# Fitting a nanobody to a DUF4912 domain-containing protein

The binder covers a surface formed by beta strands and neighbouring loops of a DUF4912 domain-containing protein from an unclassified Sulfurimonas. Hydrophobic and aromatic side chains lie across the strands, with charged and polar ones around them.

Target sequence: MNLRNKLVLMAVNPNSSFIYWEITDKTVEEFGVDPKNIELLFKLFDEKHHEILEFDSNFALGDYYINHENNHKAIYVKLFLKVGGRLQYILSSNIIKTLDKTIKSSKHSNLIDDGISENLIYTSTLLGGR

Starting nanobody (VHH): QVQLQESGGGLVQAGGSLRLSCAASGTTVGDNVFGWYRQAPGKEREFVAAIFPGGGTFYADSVKGRFTISRDNAKNTVYLQMNSLKPEDTAVYYCAVVAFDPLVDRPPQYWGQGTQVTVSS

Numbering is sequential along each chain, without an antibody scheme. All structures and outcomes here are computed: a model's assessment of each predicted interface stands in for measurement.

At the start, the binder's V33 and V98 rest on target V8, while its F52, P53 and F58 cover the target's aromatic patch of F18, Y20 and Y65. The framework also takes part: binder Y37 lies against target M10 and hydrogen-bonds to the backbone of target A11, and binder F47 meets target V12. Each mutant is made from the running best and compared with it.

## 1. G54R

Binder G54, in CDR2, has no side chain and only grazes target Y20. With arginine here, predicted affinity is higher, and the mutant becomes the running best.

R54 reaches target E22 and L61, forming a salt bridge with E22. The pose shifts, and binder D31 loses its backbone hydrogen bond to target K6. Arginine probably suits this spot because its long aliphatic stem can lie against leucine while its charged tip meets glutamate.

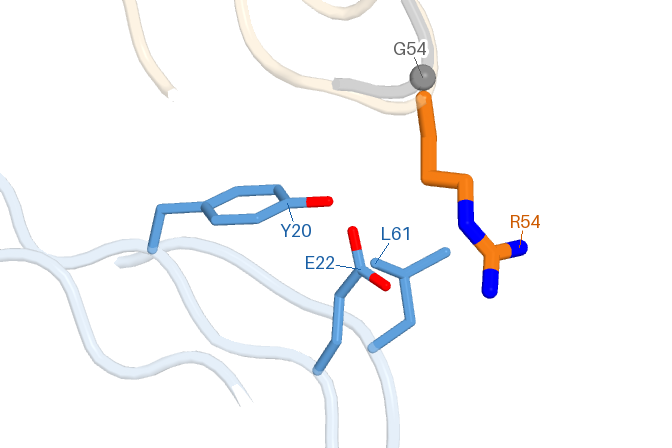
G54R is shown with target Y20, E22 and L61, with old side chains gray, new ones orange and target residues blue in the close-ups. The close-ups each come from a single predicted structure, whose polar contacts are dashed; only those that persist from model to model count as bonds in the text.

## 2. V98L

In CDR3, binder V98 sits against target V8 and N94. The leucine mutant is far less likely to bind, by the model, and is dropped.

The model cannot place it with confidence, so there are no reliable new contacts to explain the loss. Even an exchange between similar hydrophobic residues can upset a prediction.

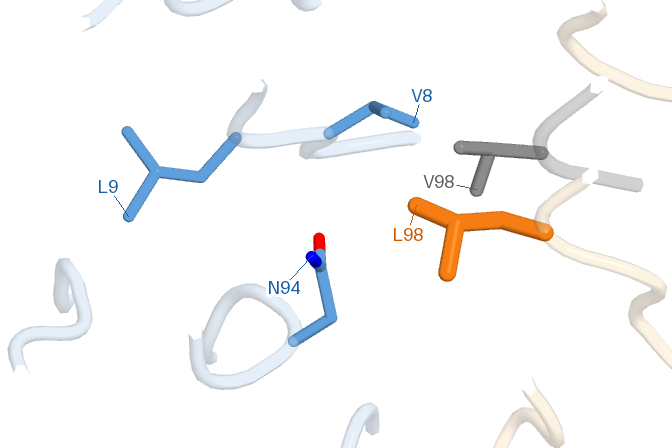
V98L is shown with target V8, L9 and N94.

## 3. P53R

The ring of binder P53, in CDR2, lies against target K6 and Y20. Arginine makes a much poorer predicted binder, so proline stays.

No dependable pose emerges. Proline restrains the backbone and offers a compact surface to the tyrosine ring, and a long, flexible replacement may sacrifice both advantages.

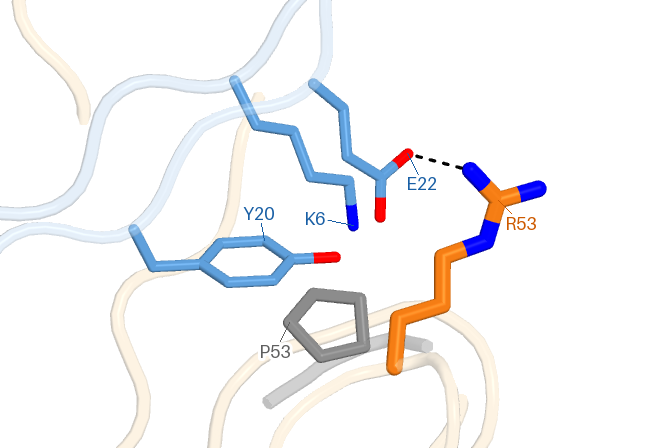
P53R is shown with target K6, Y20 and E22.

## 4. Y59T

Binder Y59, also in CDR2, has no consistent contact with the target. Replacing it with threonine leaves predicted affinity about the same, and the running best keeps tyrosine.

T59 makes no lasting contact either, which probably explains why so large a change in side chain matters so little.

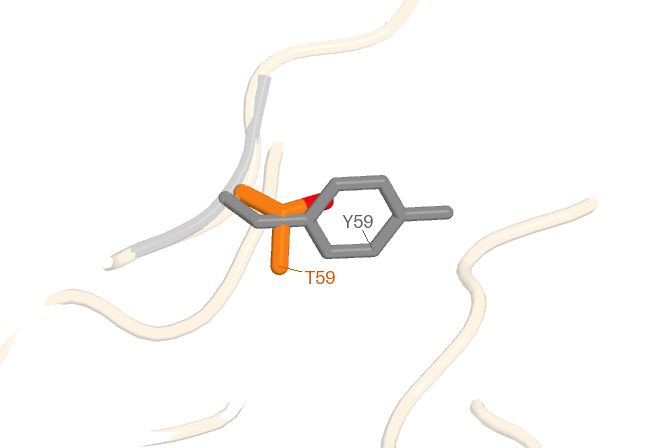
Y59T is shown with the old binder laid onto the new pose and no target residue near enough to draw.

## 5. P53L

This mutation puts leucine in place of the CDR2 proline that touches target K6 and Y20. Predicted affinity is much lower, and the mutation is discarded.

Again the binder's placement is uncertain. Since uncharged leucine fails as arginine does, charge alone is an unlikely explanation. The position seems to need proline's compact shape or its hold on the backbone.

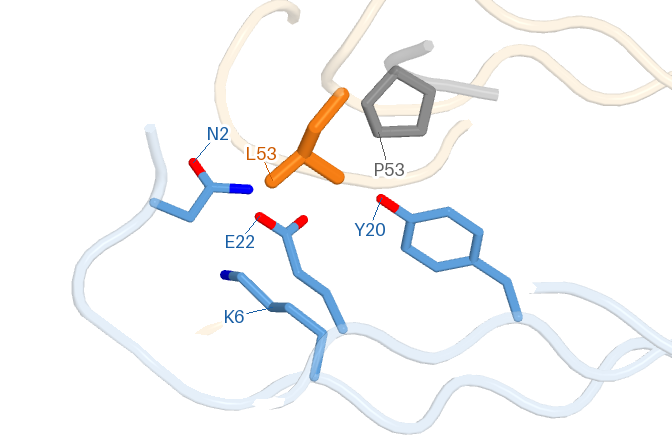
P53L is shown with target N2, K6, Y20 and E22.

## 6. F58N

Binder F58, in CDR2, leans on target F18 and Y65. The asparagine mutant is more likely to bind, by the model, and becomes the running best, carrying R54 with it.

In a shifted pose, N58 gives up the F18 contact but stays against Y65 and now hydrogen-bonds to it. Tyrosine offers a polar hydroxyl as well as a ring, and a small amide may use that better than phenylalanine, whose side chain cannot form a conventional hydrogen bond.

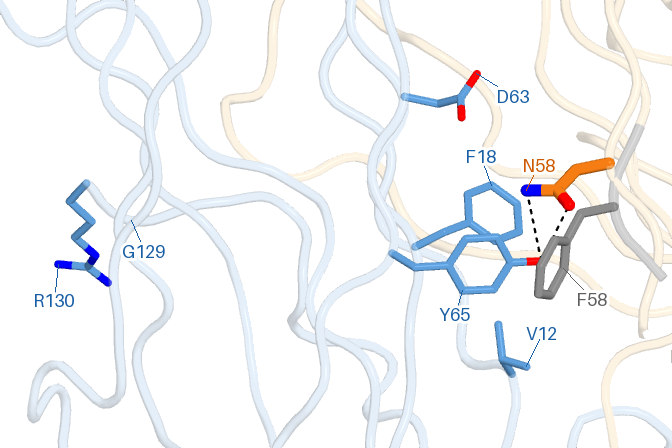
F58N is shown with target residues including V12, F18, D63 and Y65.

## 7. V33W

From CDR1, binder V33 touches target V8 and Y20. Tryptophan here gives a far poorer predicted binder and is not kept.

The model finds no convincing arrangement for the complex. Valine already meets the target's strands, so a bulky indole may simply have no room.

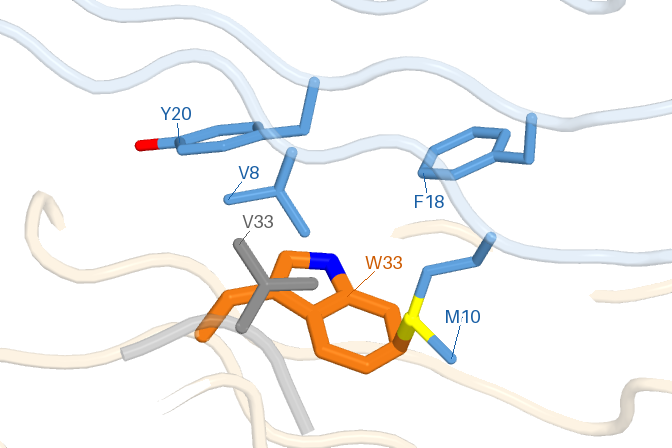
V33W is shown with target V8, M10, F18 and Y20.

## 8. P53R

Arginine is tried at position 53 again, now in a binder carrying N58, replacing the proline that rests on target K6 and Y20. By the model, this mutant is much less likely to bind, and P53 remains.

Its pose is once more unresolved. The same result in both backgrounds supports a local need for proline.

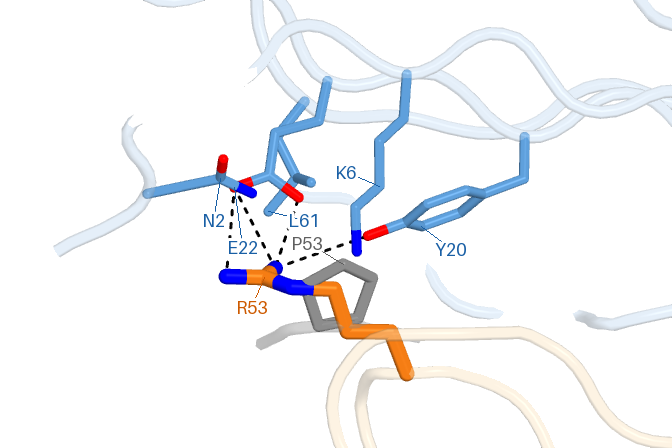
P53R is shown with target N2, K6, Y20, E22 and L61.

## 9. A50L

In the running best, the methyl group of binder A50, in CDR2, touches target F18. With leucine, predicted affinity is far lower, so alanine is retained.

L50 contacts both M10 and F18 on the target, but the pose moves. Binder F47 loses target F18, while binder E44 picks up target K101. The larger side chain probably pushes its neighbours out of a good fit, so a new hydrophobic contact need not be a net gain.

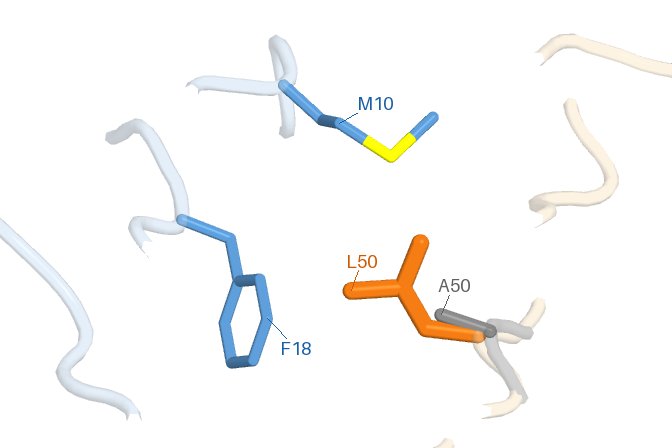
A50L is shown with target M10 and F18, the old binder laid onto the new pose.

## 10. P108E

Binder P108, in CDR3, makes no regular contact with the target. The glutamate mutant is a better predicted binder and takes over as the running best, alongside R54 and N58.

E108 itself only brushes target N94. As the pose adjusts, binder P107 gains contact with target S93, and binder R106 leaves target Y76. The benefit may be indirect, with the removal of a proline letting CDR3 settle differently.

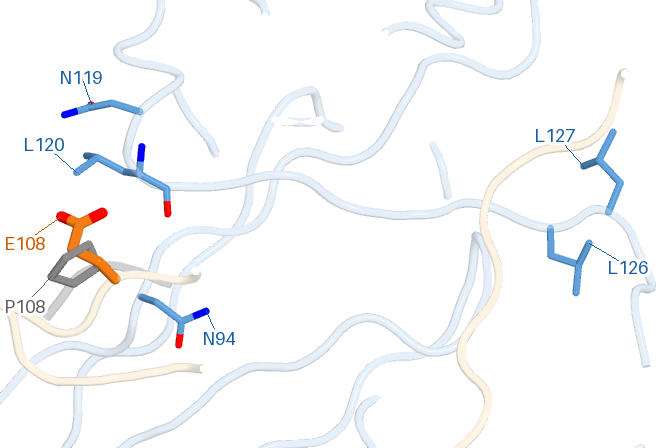
P108E is shown with target N94, N119, L120, L126 and L127.

## 11. G35E

Binder G35, in CDR1, makes only glancing contact with target M10. Glutamate leaves the mutant far less likely to bind, by the model, and is rejected.

E35 presses against M10, and in the altered pose binder F52 reaches M10 too. However, binder Y37 loses both its M10 contact and its hydrogen bond to the target A11 backbone, and binder F47 loses target F18. Glycine probably leaves room for the methionine, and a charged group in that greasy space appears to displace the framework.

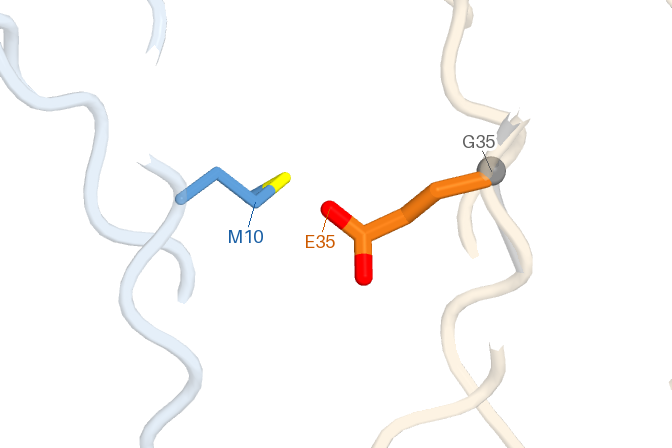
G35E is shown with target M10, the old binder laid onto the new pose.

## 12. P107F

Binder P107 rests on target S93 and N94 from CDR3. Phenylalanine makes little difference to predicted affinity, and the running best stands.

F107 keeps N94 and trades S93 for target K6, while the shifted pose brings binder F52 against target D63. These exchanges seem to balance out. Unlike P53, this proline appears replaceable.

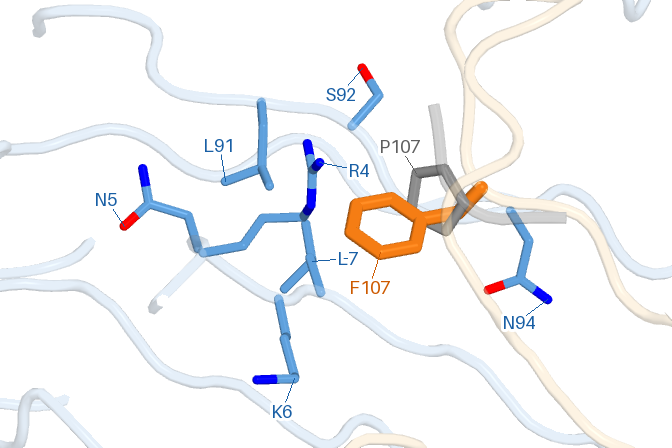
P107F is shown with target residues including K6, S92 and N94, the old binder laid onto the new pose.

## 13. Q109T

Further along CDR3, binder Q109 skims target M10, N94 and I96. The threonine mutant is about as likely to bind, by the model, and is not carried forward.

T109 hydrogen-bonds to N94, and a change of pose brings binder A50 onto target M10. The contacts do not explain why nothing is gained, though a new hydrogen bond often just replaces one made with water.

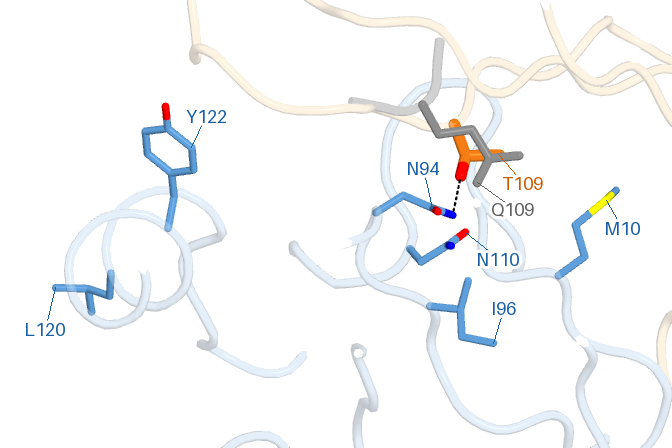
Q109T is shown with target residues including M10, N94 and I96.

## 14. F100Y

Binder F100, in CDR3, lies against target R4. Tyrosine gives an equally good predicted binder, or nearly so, and phenylalanine stays.

Y100 keeps the R4 contact despite a shift in pose. Either ring can lie along an arginine side chain, and the added hydroxyl seems to contribute little.

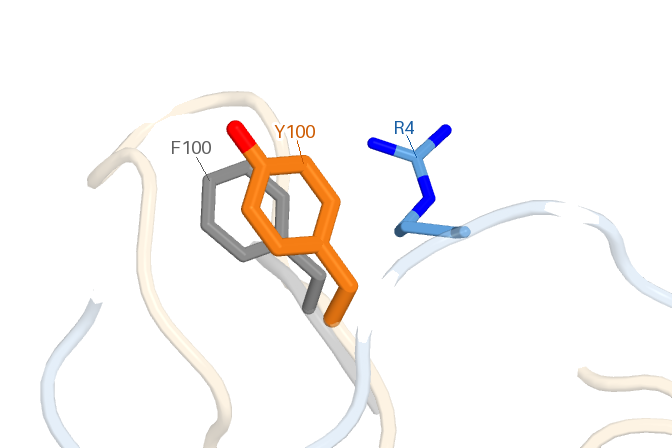
F100Y is shown with target R4.

## 15. E108Y

Tyrosine now replaces binder E108, the CDR3 residue in light contact with target N94. Predicted affinity is essentially unchanged, so E108 is kept.

The pose shifts, and Y108 only grazes target N94 and E118. That two such different residues perform alike suggests the earlier gain owes more to losing proline than to adding a negative charge.

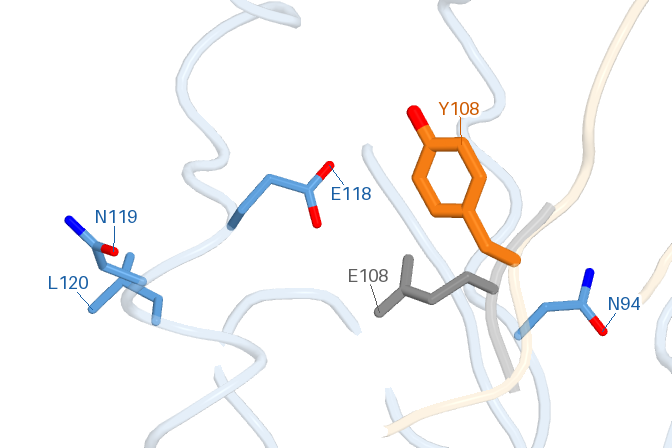
E108Y is shown with target N94, E118, N119 and L120.

## 16. D31N

Binder D31, in CDR1, now touches target N2. With asparagine, the mutant is neither a clearly better nor a clearly poorer predicted binder, and it is set aside.

In the shifted pose, N31 makes a backbone hydrogen bond to target K6, as D31 does in the starting design. This appears to be an even trade, and the negative charge seems dispensable.

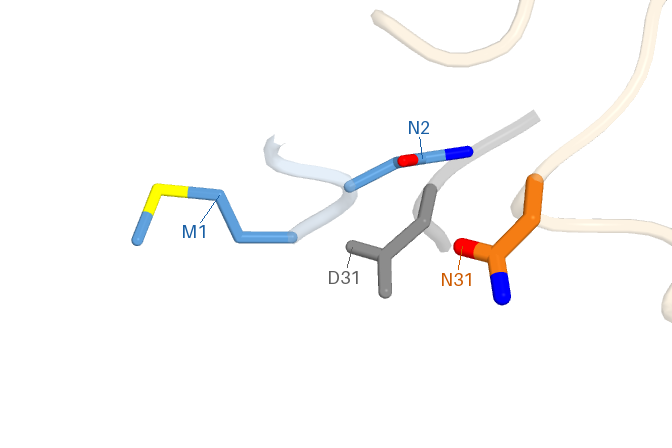
D31N is shown with target M1 and N2.

## 17. V98F

Phenylalanine replaces binder V98, the CDR3 residue against target V8 and N94. The mutant is roughly as likely to bind, by the model, and valine is retained.

F98 keeps V8 and exchanges N94 for target M10. The pose changes so that binder V33, F47 and A50 also meet M10. Because phenylalanine is tolerated and the smaller leucine is not, bulk cannot explain this position. Shape may matter, but the contacts leave the question open.

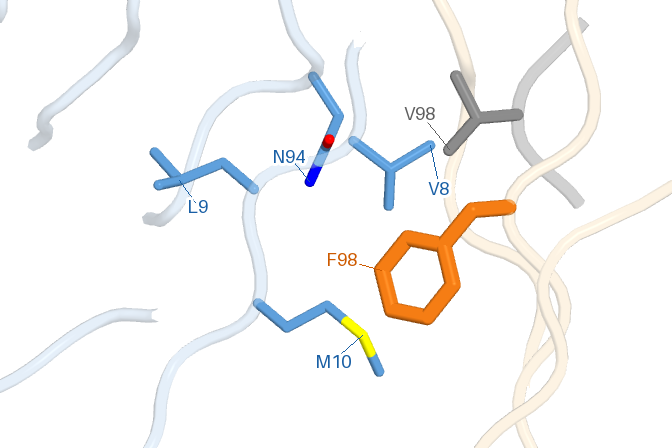
V98F is shown with target V8, L9, M10 and N94.

## The resulting design

The best design overall is mutant 10, which combines G54R, F58N and P108E. Its predicted affinity is far higher than that of the start, and its interface is modelled with confidence.

Final sequence: QVQLQESGGGLVQAGGSLRLSCAASGTTVGDNVFGWYRQAPGKEREFVAAIFPRGGTNYADSVKGRFTISRDNAKNTVYLQMNSLKPEDTAVYYCAVVAFDPLVDRPEQYWGQGTQVTVSS

In this pose, binder R54 lies against target M1 and L61. The salt bridge to target E22 is no longer seen, so it should not be treated as a fixed anchor.

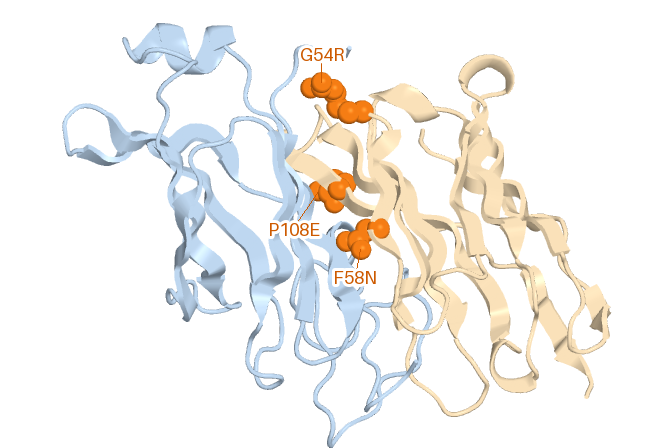
The whole final complex has the target in pale blue, the binder in pale orange and the side chains changed by G54R, F58N and P108E as orange spheres.

## What this target wants from a binder

The predictions favor a close, hydrophobic fit over the target's strands. Binder V33 and V98 cover target V8, and binder F47, F52 and P53 cover target V12, F18 and Y20. Binder Y37 meets target M10 and hydrogen-bonds to the A11 backbone. Y37, F47 and F52 are never mutated, so the case for these aromatics rests on their modelled contacts.

Around that core, the predictions favor a long arginine at binder position 54 near target L61, a small hydrogen-bonding asparagine at 58 against target Y65, and glutamate or tyrosine over proline at 108. Either phenylalanine or tyrosine at 100 suits target R4. The alternatives tried at 31, 59, 107 and 109 make little difference.

The predictions argue against crowding the core or replacing P53. Keep glycine at 35, alanine at 50 and valine at 33, and avoid leucine at 98, where valine and phenylalanine both serve. Above all, they disfavor new contacts that come at the cost of the framework's hold on target M10, A11 and F18.